# A nanobody against a helical face of a bacterial nucleotidyl transferase domain

A surface built from helices poses a particular problem for a binder. Most of its backbone groups are already hydrogen-bonded to one another, so recognition rests largely on side chains, and here aliphatic and charged ones lie side by side. A partner has to cover the hydrocarbon without stripping the charges of water and leaving them unpaired.

The target is a bacterial polymerase nucleotidyl transferase domain-containing protein, and the binder is a nanobody (VHH) of 122 residues. Every structure described, and every gain, loss or lack of effect, is a computational estimate and not a measurement.

Target sequence: MPDILTIKNIVEPIARLYGVKRLYLFGSYAKGTADEKSDIDLLVEKGKPMSLLKLSGMRQMVEEALNISVDLVTTTGIEEEFQREIEGTEILLYEE

Starting binder: QWQLVESGGGLVQAGGSLRLSCTASGFTSPPVMIGWYRQTAGNEREWVAFIFSTGATVYADSVKGRFTISRDNAKNTVYLQMNSLKPEDTAVYYCAAFGPLRSRRGRPYVYWGQGTPVTVSS

Numbering is sequential along each chain and follows no antibody scheme. Each mutant is made from the best binder so far, called the reference, and compared with it.

At the start, binder M33, F50, F52, V58 and F98 cover a nonpolar patch formed by target I10, P13, I14, L17 and M61. In the binder's framework, Y37 hydrogen-bonds to the backbone of target N9, W47 lies against target E12, P13 and R16, and D61 forms a salt bridge with that arginine.

## CDR3 and the edge of the site

Consider V to E at position 110. Relative to the starting binder, predicted affinity is raised. The valine makes no lasting contact, while the glutamate just reaches target T6. A carboxylate may suit this polar margin, but so light a touch does not explain the gain. This mutant becomes the reference.

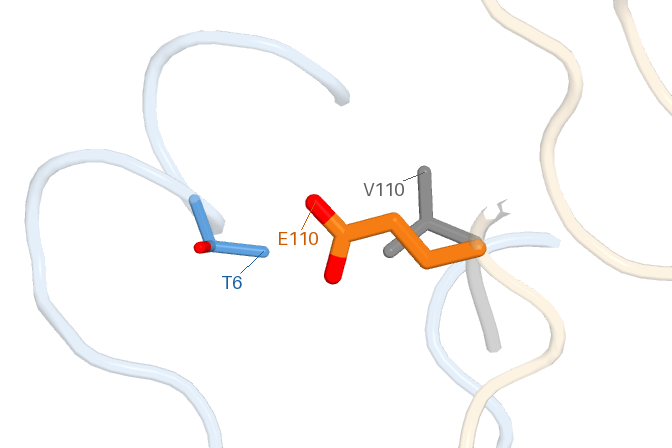
V to E at position 110 beside target T6, with the old side chain gray, the new one orange and the target blue. These views use one predicted model apiece and draw its polar contacts as dashes; the discussion ignores those that don't recur across predictions.

Predicted binding after Y to L at position 109 is on par with that of the reference. The tyrosine, which lies against target P2, T6 and L66 in the starting model, only grazes target A65 in the reference. Leucine settles against target L66 and N67 without evident benefit, so tyrosine stays.

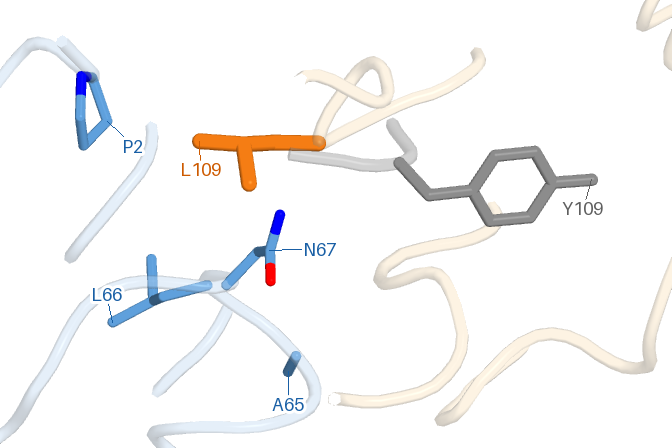
Y to L at position 109, with target P2, A65, L66 and N67.

Modelled binding after Y to P at position 109 deteriorates sharply, and the change is dropped. The light touch on target A65 is lost, proline finds no stable partner, and the binder adopts a different pose. Since leucine is tolerated here, the likely cause is proline's restricted backbone and missing amide hydrogen.

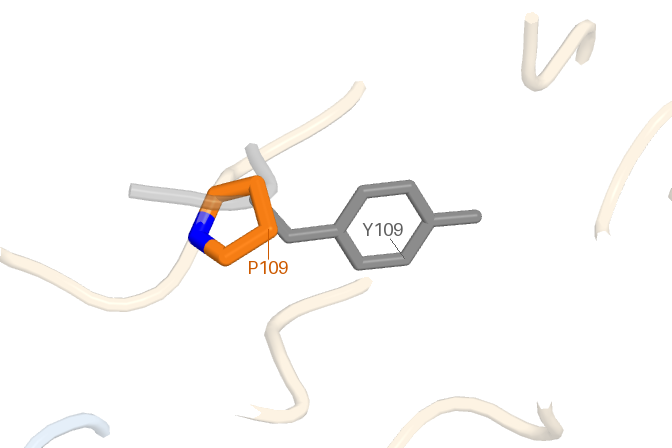
Y to P at position 109, with the old binder laid onto the new pose.

The sequence containing S to Y at position 103 is predicted to bind with unchanged tightness. Serine brushes target N67, whereas tyrosine rests on it and forms a hydrogen bond. Such a bond may do little more than replace one to water. The reference keeps serine.

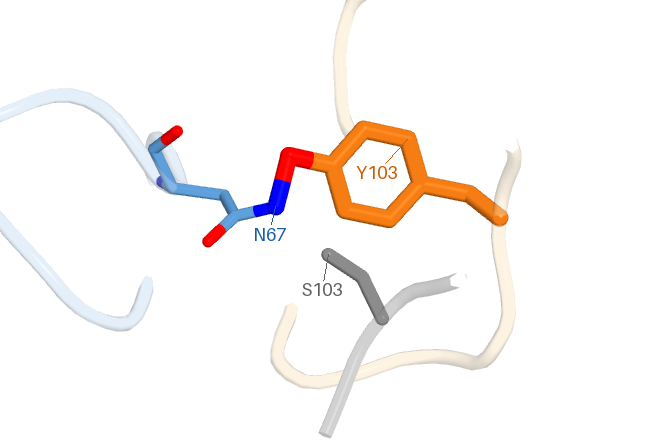
S to Y at position 103 near target N67, with the old binder laid onto the new pose.

## The nonpolar patch and its flanking loops

Once F to K at position 52, Y to K at 59, F to M at 98 and P to I at 108 are in the sequence, expected affinity is far lower. No reliable pose emerges, and the set is discarded. In the reference, binder F52 covers target P13, I14, L17 and M61, and the backbone of binder Y59 bonds to target R16. Binder F98 meets target I10, and binder P108 skims target L66. A lysine charge on the nonpolar patch is a plausible cause, but its effect is not isolated.

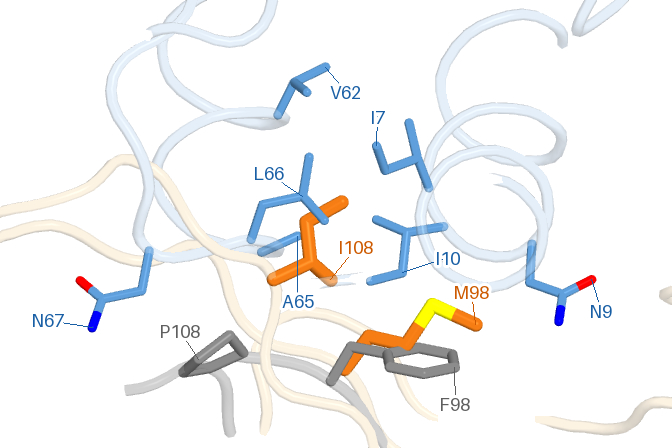
F to M at position 98 and P to I at 108, laid onto the earlier pose, with target residues including I10, A65 and L66.

In the presence of F to Y at position 98, computed binding appears unaffected. Either ring lies against target I10, and the added hydroxyl finds no partner. Phenylalanine is retained.

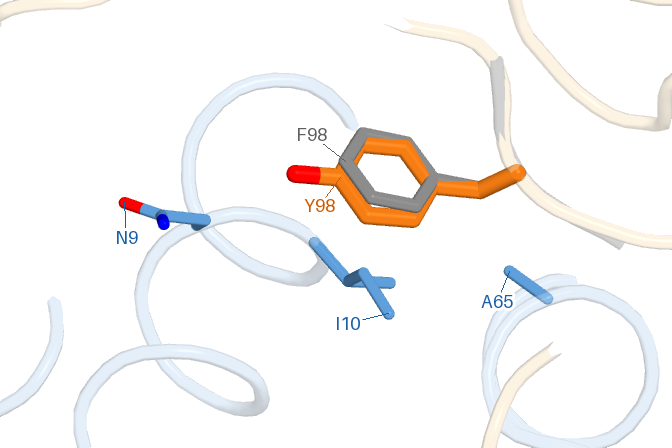
F to Y at position 98, with target N9, I10 and A65.

Consider G to E at position 106. Predicted affinity is neither raised nor lowered. Glycine's faint contact with target N67 disappears, and the glutamate presumably faces water, where its charge costs little. The reference stands.

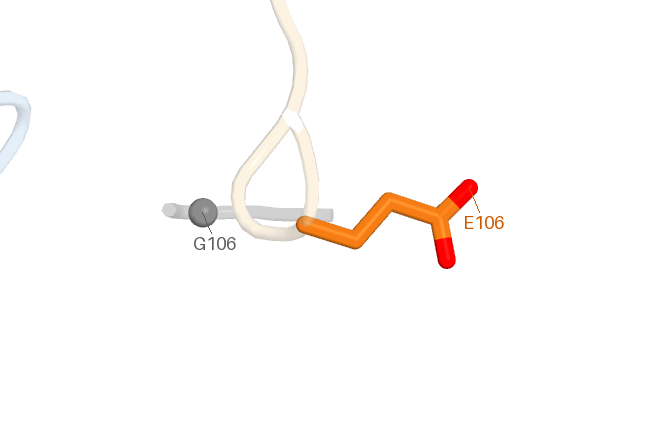
G to E at position 106, with the old binder laid onto the new pose.

Predicted binding after P to N at position 100 is better than that of the reference, and the change is carried forward. Both residues only graze target E64, so the contacts offer no explanation. Release of the proline's backbone constraint may help CDR3 settle.

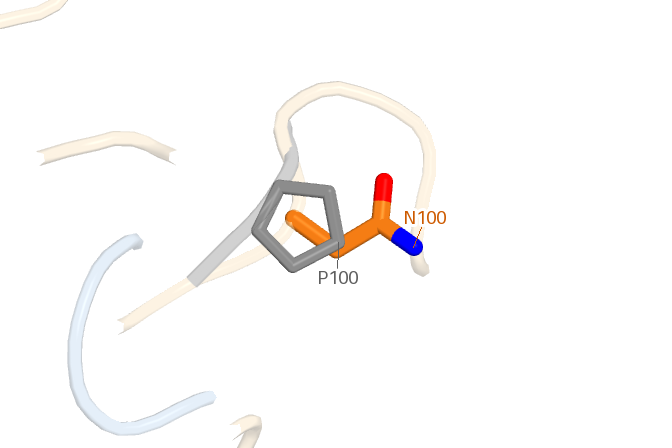
P to N at position 100 of the binder.

Modelled binding after F to W at position 52 deteriorates. The indole meets the same target residues as the phenyl ring: P13, I14, L17 and M61. Contacts even appear elsewhere, between binder M33 and target A65 and between binder A56 and target L17. The larger ring may fit the patch less comfortably, though the contacts do not show this. Phenylalanine stays.

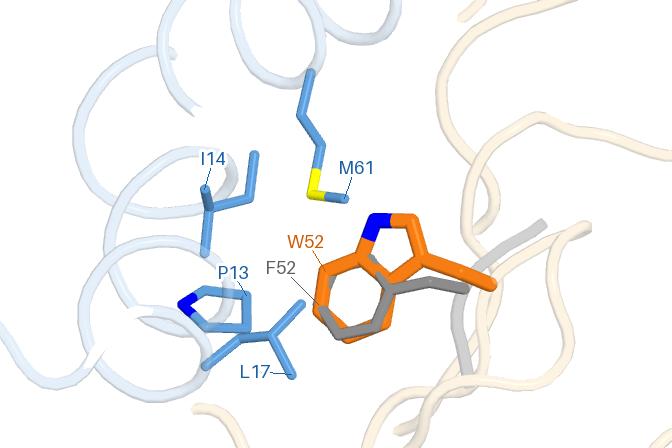
F to W at position 52, with target P13, I14, L17 and M61.

The sequence containing A to E at position 56 is predicted to bind about as tightly as the reference. Alanine scarcely reaches target L17, while glutamate lies against it, probably through its methylene groups. The change is not kept from this mutant.

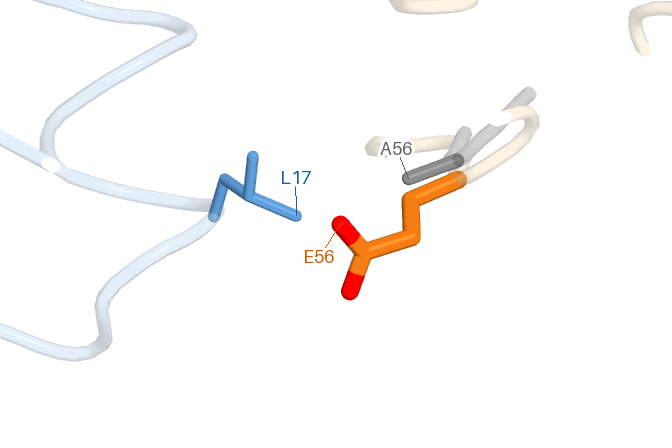
A to E at position 56, with target L17.

Once L to R at position 101 is in the sequence, expected affinity is unchanged. A glancing contact with target E64 becomes a salt bridge, but an exposed ion pair often only repays the cost of desolvating its charges, which may be the case here. Leucine remains.

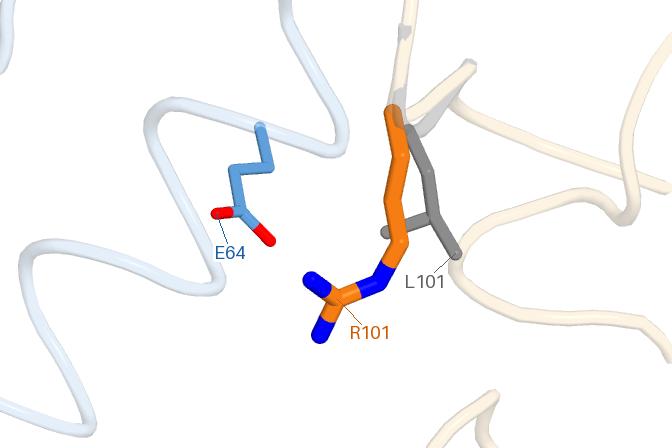
L to R at position 101, with target E64.

## The segment from target A65 to N67, and the CDR2 flank

In the presence of G to H at position 99, G to Q at 106, R to H at 107 and Y to V at 109, computed binding appears greatly diminished. The reference has a backbone-to-backbone hydrogen bond between binder G99 and target A65, and another bond from the backbone of binder R107 to target N67. Binder G106 and Y109 lightly touch the same segment. None of the replacements holds a contact, and the pose shifts. A side chain at position 99 could obstruct the close approach of the backbones, but the changes cannot be judged separately. All are dropped.

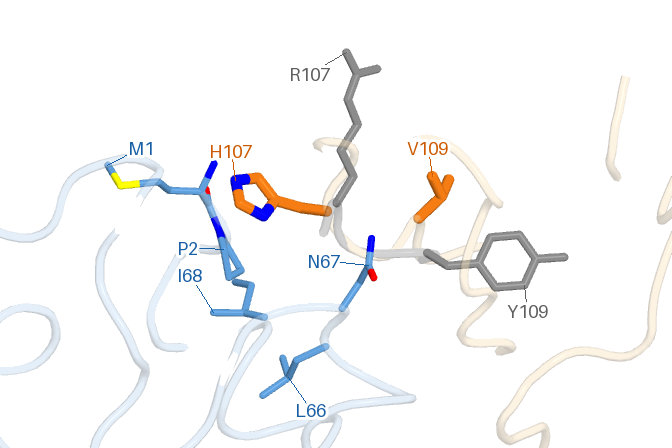
R to H at position 107 and Y to V at 109, with target M1, P2, L66, N67 and I68.

Consider A to E at position 56, Y to Q at 59, F to S at 98 and Y to L at 109 together. Predicted affinity is raised, and all four enter the reference. Binder E56 again lies against target L17. The backbone of binder Q59 bonds to target R16, which the tyrosine only grazes in the preceding reference. Binder S98 keeps the ring's contact with target I10 and adds a hydrogen bond to the backbone of target A65. At position 109, light touches on target A65 and N67 give way to nonpolar packing against target P2 and L66.

The changes at 56 and 109 are each neutral when tried alone. The gain may therefore come from position 59, position 98 or the combination.

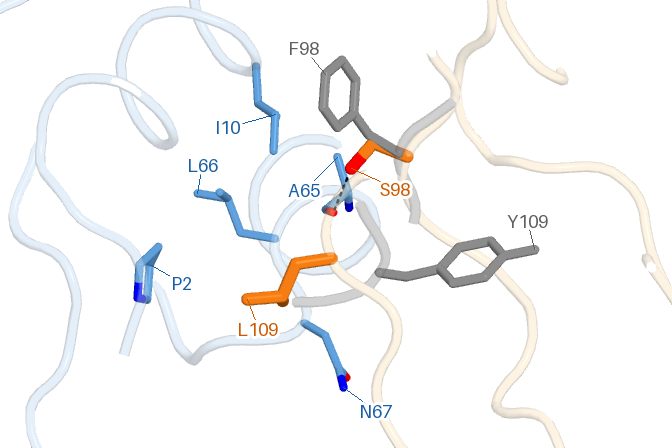
Y to L at position 109 and F to S at 98, with target P2, I10, A65, L66 and N67.

## Along the target's N-terminal helix

Predicted binding after E to H at position 110 is on par with that of the reference. Glutamate skims target T6, N9 and I10, whereas histidine rests on target I10. The earlier gain over valine thus seems not to require a negative charge. Glutamate is kept.

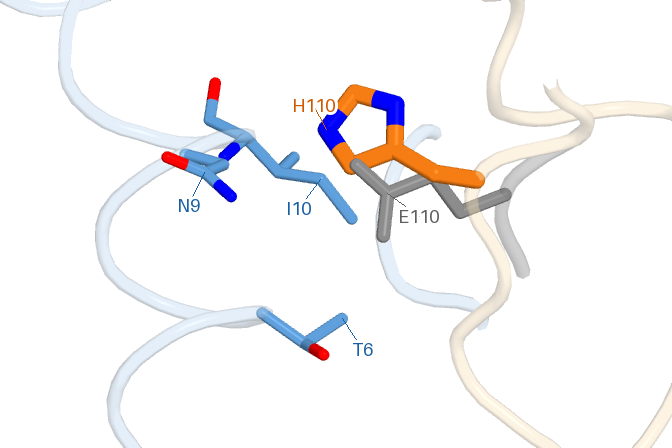
E to H at position 110, with target T6, N9 and I10.

Modelled binding after V to F at position 58 deteriorates severely, and the binder can no longer be placed with confidence. Valine nests among target P13, R16 and L17, in a space that is probably too small for a phenyl ring, however suitable its hydrophobicity. Valine stays.

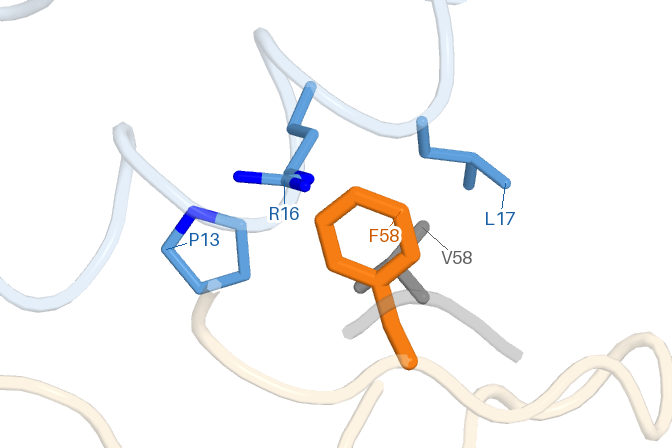
V to F at position 58, with target P13, R16 and L17.

## The outer reach of CDR3

The sequence containing R to Y at position 102 is predicted to bind with unchanged tightness. Neither residue stays in touch with the target, which fits the indifference to both charge and shape. Arginine remains.

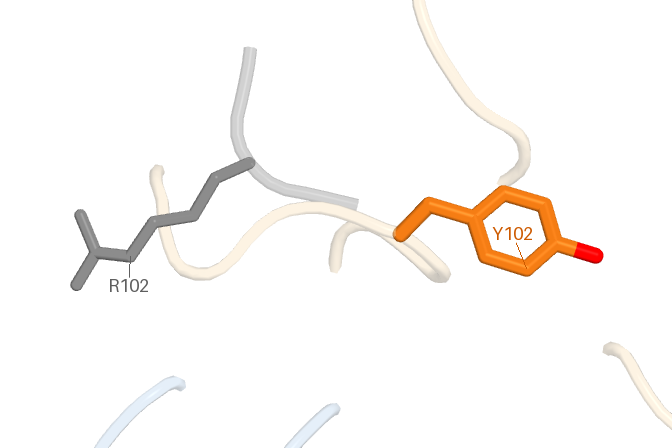
R to Y at position 102, with the old binder laid onto the new pose.

Once R to Y at position 107 is in the sequence, expected affinity is unchanged. The arginine's earlier backbone bond to target N67 is absent from the current reference, and tyrosine makes no lasting contact either. The change is not kept.

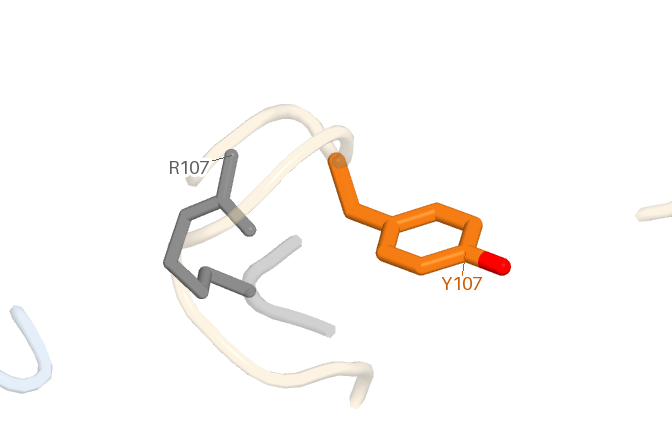
R to Y at position 107, with the old binder laid onto the new pose.

In the presence of N to T at position 100, computed binding appears unaffected. Threonine, like asparagine, only brushes target E64. This suggests that the earlier gain owes more to removing proline than to adding an amide. Asparagine is retained.

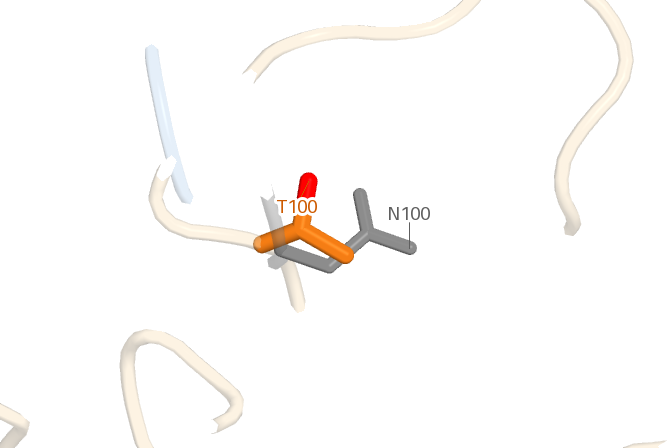
N to T at position 100 of the binder.

## The interface as a whole

The best design of the series carries A to E at position 56, Y to Q at 59, F to S at 98, P to N at 100, Y to L at 109 and V to E at 110. Its predicted binding is far better than that of the start, and its interface is modelled with confidence.

Final binder: QWQLVESGGGLVQAGGSLRLSCTASGFTSPPVMIGWYRQTAGNEREWVAFIFSTGETVQADSVKGRFTISRDNAKNTVYLQMNSLKPEDTAVYYCAASGNLRSRRGRPLEYWGQGTPVTVSS

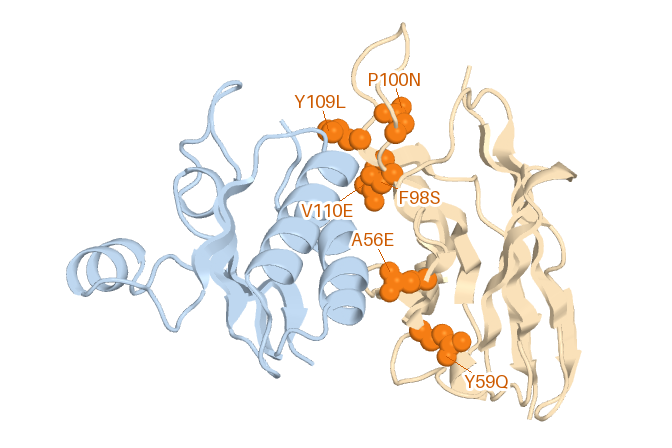
The final complex, with the target pale blue, the binder pale orange and the side chains that differ from the start as orange spheres.

The predictions favor a nonpolar center of closely matched size, with binder M33, F50, F52 and V58 covering the patch around target P13, I14 and L17. They prefer phenylalanine to tryptophan at 52, and strongly prefer valine to phenylalanine at 58. Binder V32, Y37, W47 and D61 surround this center, the last pairing with target R16, although their contributions, like those of binder M33 and F50, are untested.

At the margin, the favored combination has glutamate at 56 against target L17, glutamine at 59 with its backbone bonded to target R16, a small hydroxyl side chain at 98 reaching the backbone of target A65, and leucine at 109 against target P2 and L66. Polar residues are preferred to proline at 100 and to valine at 110, while added peripheral bonds from 101 or 103 bring no predicted advantage.

The predictions argue against extra bulk at 52 or 58 and against proline at 109. Less certainly, since the evidence comes from combined changes, they also disfavor a charge at 52 and a large residue in place of glycine at 99.